Q: What are the two sequences?

A: The target is the antitoxin Xre-like helix-turn-helix domain-containing protein from Salinibacter sp., possibly just one domain of it: MANWDDATANVKIRQGISVALVVRLQELLGLTGAQAARLIGRSRSTYSRHRNQDKELDVPEAERAVRYARLLALAAETL

The starting binder is a nanobody: QVQLVESGGGVVQAGGSLRLSCAASGSISSVAIMAWYRQAPGNVRRLVAAILSALGLINYEDSVRGRFTISRDNAENTVSLQMNSLKPEDTAIYYCNVLDLRSILDGSGDSWGQGTQVTVSS

Computed backbone of the complex, before any changes:
Amino acid sequence: MANWDDATANVKIRQGISVALVVRLQELLGLTGAQAARLIGRSRSTYSRHRNQDKELDVPEAERAVRYARLLALAAETL
Amino acid sequence: QVQLVESGGGVVQAGGSLRLSCAASGSISSVAIMAWYRQAPGNVRRLVAAILSALGLINYEDSVRGRFTISRDNAENTVSLQMNSLKPEDTAIYYCNVLDLRSILDGSGDSWGQGTQVTVSS
Repeated sequence: MANWDDATANVKIRQGISVALVVRLQELLGLTGAQAARLIGRSRSTYSRHRNQDKELDVPEAERAVRYARLLALAAETL
Repeated sequence: QVQLVESGGGVVQAGGSLRLSCAASGSISSVAIMAWYRQAPGNVRRLVAAILSALGLINYEDSVRGRFTISRDNAENTVSLQMNSLKPEDTAIYYCNVLDLRSILDGSGDSWGQGTQVTVSS
């Protein structure tokens, strides 16, 4: 079972999630910059500027990134 | 945290082949993305290839597509990179990486090997 319940995810989001997580997913999965930006709800230009600055995601962006990672993990577990 | 050890590096002439292997010290989750990165002197570490085998997802950096093949052997807890038609610009330290999607939030799911040198001579 995935190890992320809602309470655990909320703690991690409040602690801060770096944009570097999204950059790693973009690289590993072969996503375009536009796709990676859309994944977190950020404009392409803002994402491009922040990915080299190691900035943290805001709460809505982090929630989207966590949801994406959960869905990938769930899909990998069921197949 | 999984410990990773790369092997198979060496010196080879352009046009040659090498096969890199990455052995893990423990079980690697089905929800882990396994990858190879490389770092040439004076450059940043860059992705070469990645695989999430449970979903059949494989990604290659453009310059190696068609020449390199990443594969995962679950029984042996290894990931391999078959490198064919090697060019001098492939010269780099190659690093194995495992990113466990279940542990991505706490940072403990991101494991790196120590690297193995690949040198391609003209």

Q: Where does the nanobody sit?

A: It mainly covers two helical stretches of the target, L21 to L29 and V66 to E77. Numbering is sequential along each chain, with no antibody scheme. All structures and binding effects here are computed, and no binder has been made or tested.

Q: The first step is L55V/L101M. What happens?

A: The binder's L55, in CDR2, rests on target A75, A76 and L79, and its L101, in CDR3, on L72 and A73. The pair is predicted to impair binding severely. No reliable pose emerges, and the blame cannot be divided.

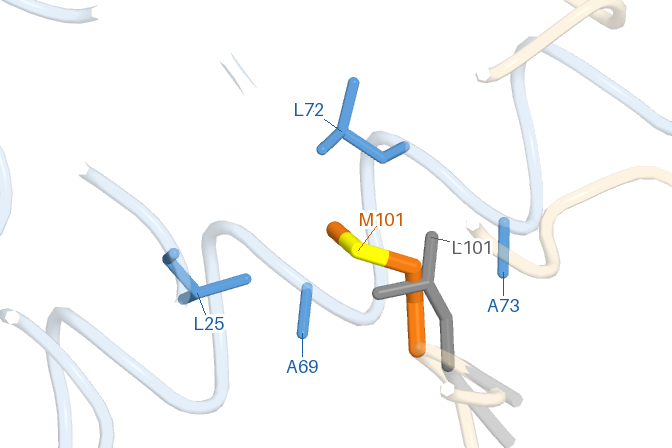
L101M beside L25, A69, L72 and A73, with the old side chain gray, the new one orange and target residues blue. Each close-up shows one of several predicted models, with close polar atoms joined by dashes; the text counts only contacts that most of the models share.

Q: What about A50G/L55Y?

A: A50, in CDR2, touches target L28, while L55 covers the patch around A76. Predicted affinity is far lower, with no dependable pose. Glycine may uncover L28, or tyrosine may crowd the patch.

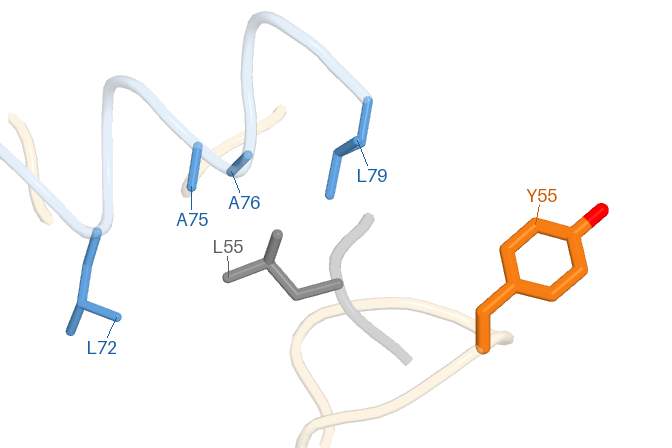
L55Y, laid onto the earlier pose, near target L72, A75, A76 and L79.

Q: And N59M/S103D?

A: N59, in CDR2, hydrogen-bonds to the backbone of target E27 and touches L29 and G30; S103, in CDR3, grazes N3. The change is computed to be strongly unfavorable. The pose is uncertain, but methionine's side chain cannot supply that hydrogen bond, which may contribute.

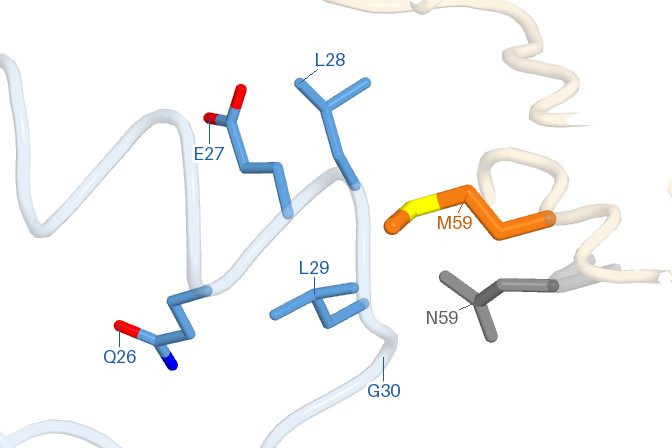
N59M alongside target Q26 through G30.

Q: How does V31L fare?

A: V31, in CDR1, lies against target A73, A76 and E77. Leucine is predicted to impair binding greatly. The binder finds no convincing placement, perhaps because the helix leaves little room for a longer side chain.

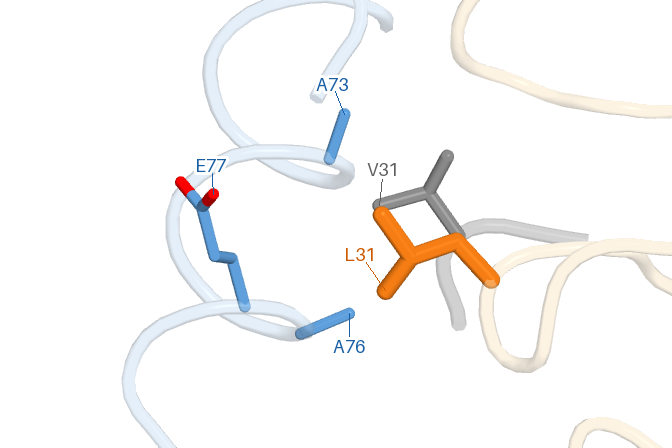
V31L facing target A73, A76 and E77.

Q: What does L101M/L105I do?

A: L101 contacts target L72 and A73, and L105, also in CDR3, contacts W4, K12 and V66. Predicted affinity is lower. I105 keeps those partners, while M101 reaches L25, A69 and L72 but leaves A73. That shift might be the cost, though neither mutation is isolated.

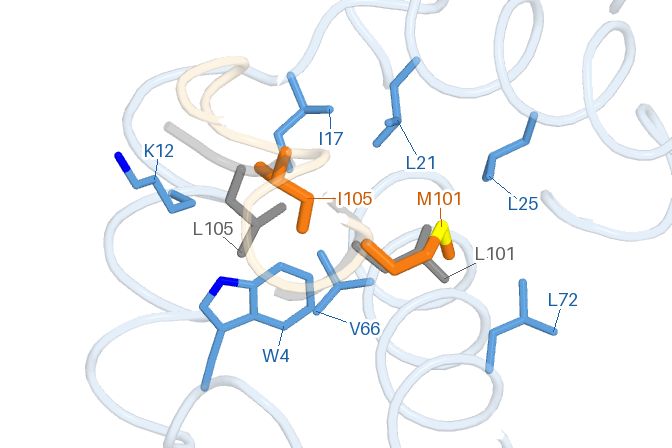
L101M/L105I among target W4, K12, I17, L21, L25, V66 and L72.

Q: And V31G?

A: This removes the side chain lying on target A73, A76 and E77. It is computed to be favorable, and the variant becomes the parent sequence. G31 only brushes A76, while the binder's I33 gains contact with target L29. Less bulk probably lets CDR1 settle closer.

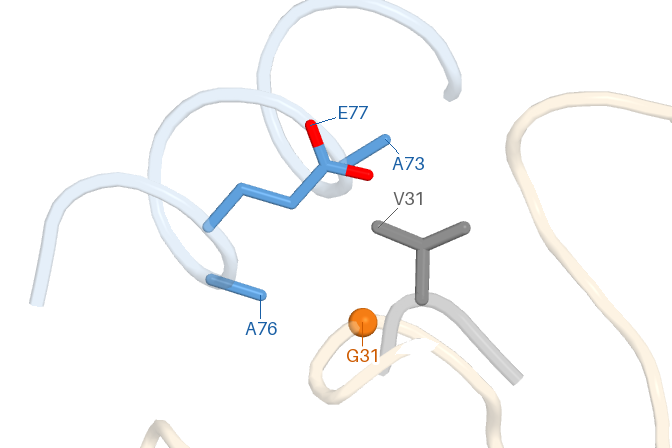
V31G next to target A73, A76 and E77.

Q: What comes of L101F?

A: With phenylalanine replacing the leucine on target L72 and A73, predicted affinity is much lower. F101 meets L25 and L72. The binder's W112 gains target R24, but its Y37, L52 and L55 lose packing on E27, L72 and A75, respectively. The ring seems to shift the binder.

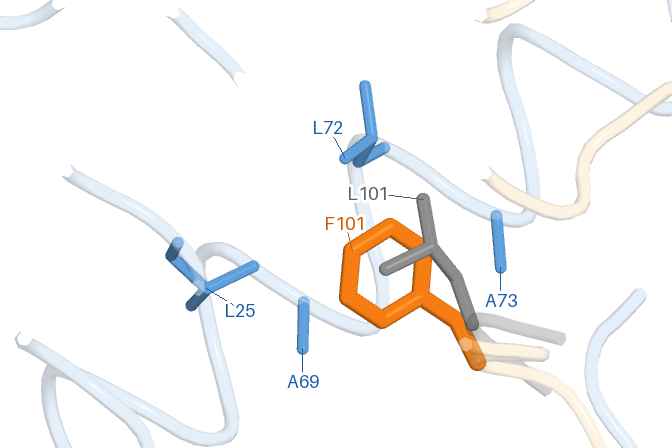
L101F amid target L25, A69, L72 and A73.

Q: How about L99P/D106T?

A: In CDR3, L99 sits on target L28 and D106 skims K12. Predicted affinity is essentially unchanged, so the parent sequence stays. P99 retains L28, T106 leans on K12, and neighboring CDR3 residues gain target L21, V22 and R24. Losing the binder's Y37 hydrogen bond to E27 and I33 contact with L29 may offset this.

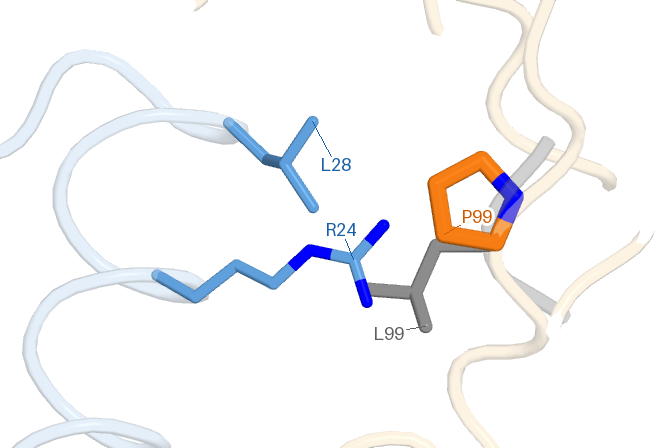
L99P by target R24 and L28.

Q: What happens with S103Y/L105D?

A: In the parent sequence, S103 hydrogen-bonds to target N3, and L105 touches W4, A9, K12, I17 and V66. The pair is predicted to improve binding and is carried forward. Y103 has no stable partner, D105 keeps only V66, and the binder's Y37 loses E27. However, its L101 gains target A69, and its I104 gains V66 and A69. CDR3 may sit better on that helix, though neither mutation can be credited alone.

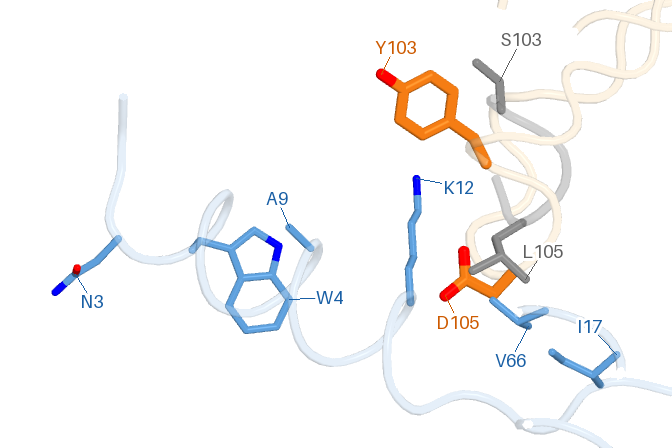
S103Y/L105D with target N3, W4, A9, K12, I17 and V66.

Q: And G31Y/L57G?

A: G31 lightly touches target A73, A76 and E77, and L57, in CDR2, grazes L29. The result is computed to be highly unfavorable. Y31 presses on A73 and E77 and hydrogen-bonds to the latter, but the binder's R102 loses its salt bridge to E77. G57 makes no lasting contact. Bulk at 31 again looks costly, though L57G may contribute.

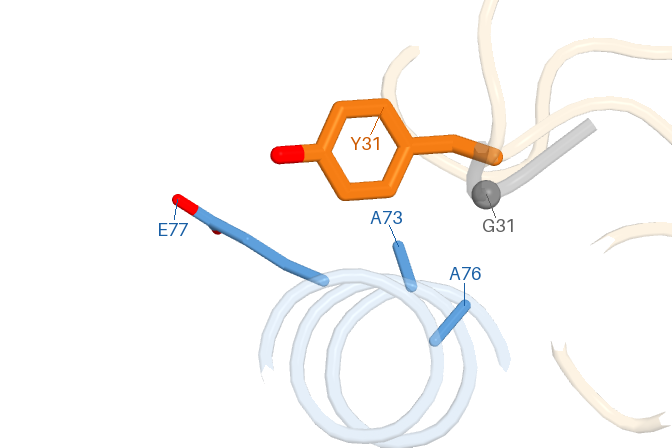
G31Y against target A73, A76 and E77.

Q: What does L99F/I104V give?

A: L99 rests on target L28, and I104 on L21, L25, V66 and A69. Predicted affinity is higher, making this the parent sequence. F99 spans R24 and L28, while V104 gives up only L25. The binder's Y37 regains its hydrogen bond to target E27, and its L101 touches A73 again. The ring's broader coverage, the trimmer valine or both could be responsible.

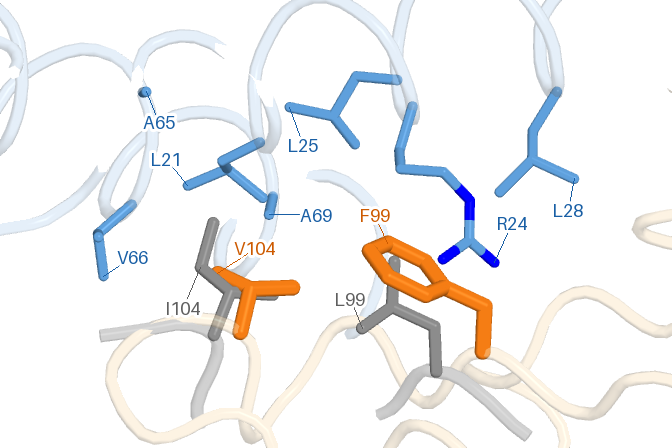
L99F/I104V among target L21, R24, L25, L28, A65, V66 and A69.

Q: What about L52Y/V104A?

A: L52, in CDR2, just reaches target A76; V104 nestles against L21, V66 and A69. Together the mutations are predicted to impair binding sharply. Y52 touches L72 and A76 and hydrogen-bonds to the L72 backbone, but A104 only skims M1 and L21. The binder also loses contacts, including its S29 hydrogen bond to target E77. Alanine probably underfills its site, and tyrosine may displace neighbors.

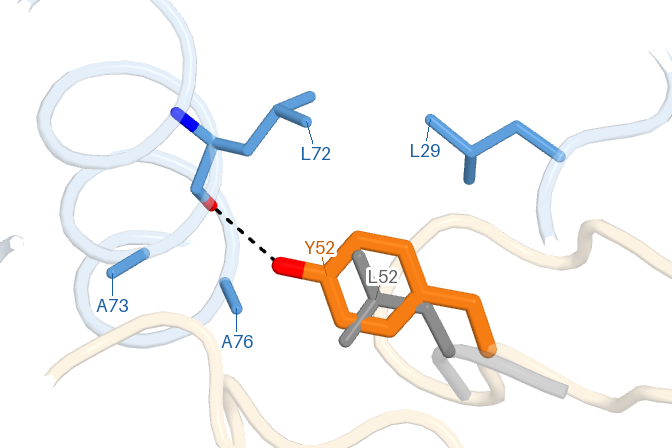
L52Y near target L29, L72, A73 and A76.

Q: And V104L/D105Y?

A: V104 contacts target L21, V66 and A69, while D105 touches V66 and, in this parent sequence, forms a salt bridge with R70. Predicted affinity drops a long way. L104 trades V66 for L25, and Y105 lies on T8, A9, K12 and V66. The added packing apparently fails to repay the lost charge pair, though leucine may also fit poorly.

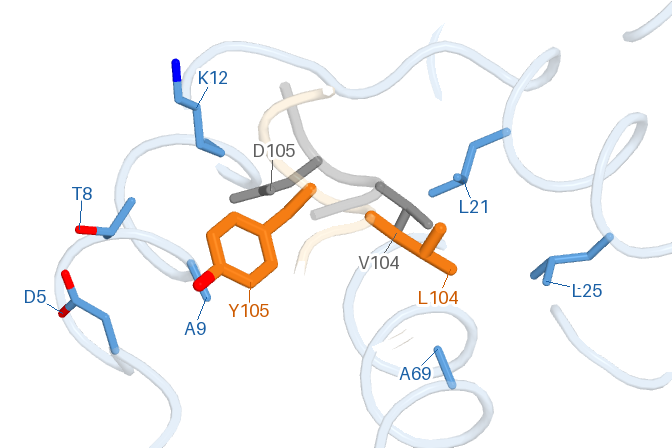
V104L/D105Y with target D5, T8, A9, K12, L21, L25 and A69.

Q: How does L101W do?

A: L101 now lies on target A69, L72 and A73. Tryptophan is computed to be very unfavorable. No trustworthy pose results, plausibly because the ring system is too large.

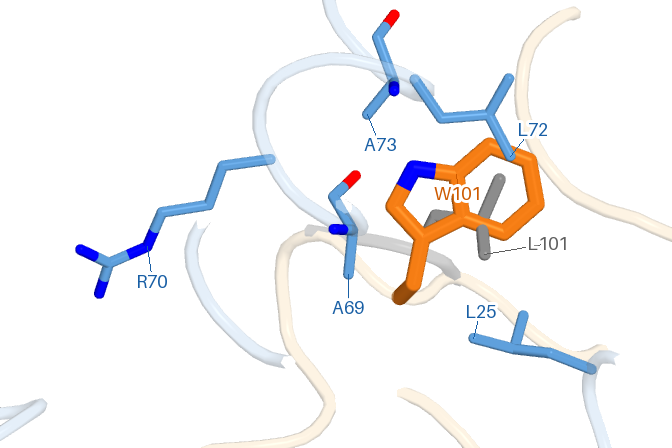
L101W beside target L25, A69, R70, L72 and A73.

Q: And L101F on this parent sequence?

A: It replaces the same leucine on target A69, L72 and A73, and predicted affinity is far lower. The pose is unresolved, but this agrees with the earlier substitutions: the site seems to suit leucine's shape.

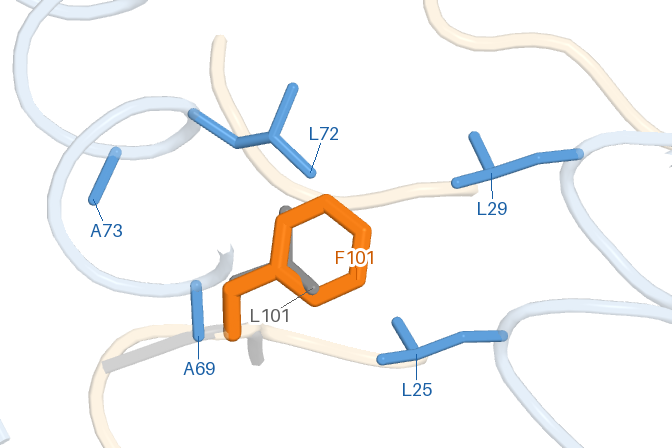
L101F surrounded by target L25, L29, A69, L72 and A73.

Q: What about L52I/D105K?

A: L52 brushes target A76, and D105 touches V66 and pairs with R70. The change is predicted to impair binding, so it is dropped. I52 grazes L29 and A76; K105 keeps V66 without the salt bridge. A positive charge near R70 is the likelier cause, though it is not isolated.

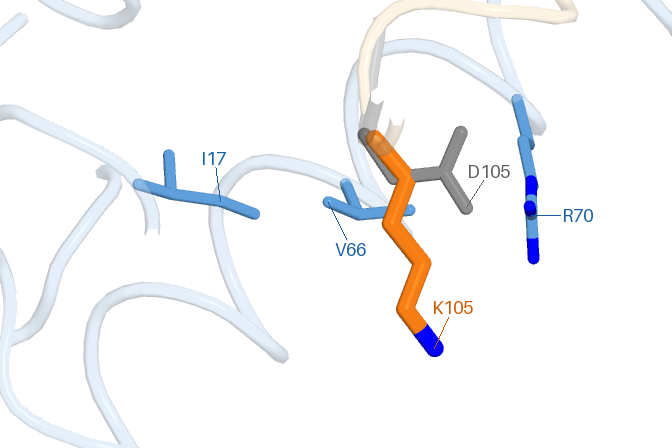
D105K near target I17, V66 and R70, with the old binder laid onto the new pose.

Q: Which design is best overall?

A: The one carrying V31G/L99F/S103Y/I104V/L105D, with a confidently modelled interface and predicted affinity far above the start: QVQLVESGGGVVQAGGSLRLSCAASGSISSGAIMAWYRQAPGNVRRLVAAILSALGLINYEDSVRGRFTISRDNAENTVSLQMNSLKPEDTAIYYCNVFDLRYVDDGSGDSWGQGTQVTVSS

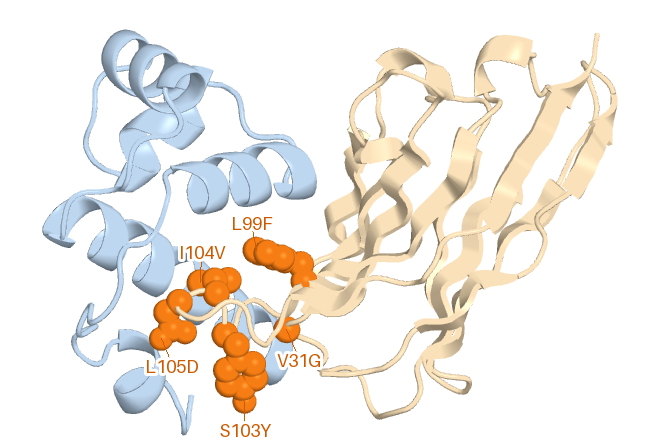
The final complex, with the target pale blue, the binder pale orange and side chains that differ from the start as orange spheres.

Q: So what does this target want?

A: The predictions favor closely fitted nonpolar side chains: binder L101 on target A69, L72 and A73, V104 on L21, V66 and A69, and L55 on A75, A76 and L79. Binder I33, Y37, L47, A50 and F99 surround target L28.

Polar partners complete the modelled interface. Binder D110, N97 and Y37 engage target R24, Y37 and N59 bond to E27, R102 and S29 hold E77, and D105 pairs with R70.

The predictions favor glycine at binder position 31 and disfavor aromatic rings at 101. Less certainly, since those mutations come in pairs, they argue against replacing L55 or N59, shrinking 104 to alanine, or giving up the negative charge at 105.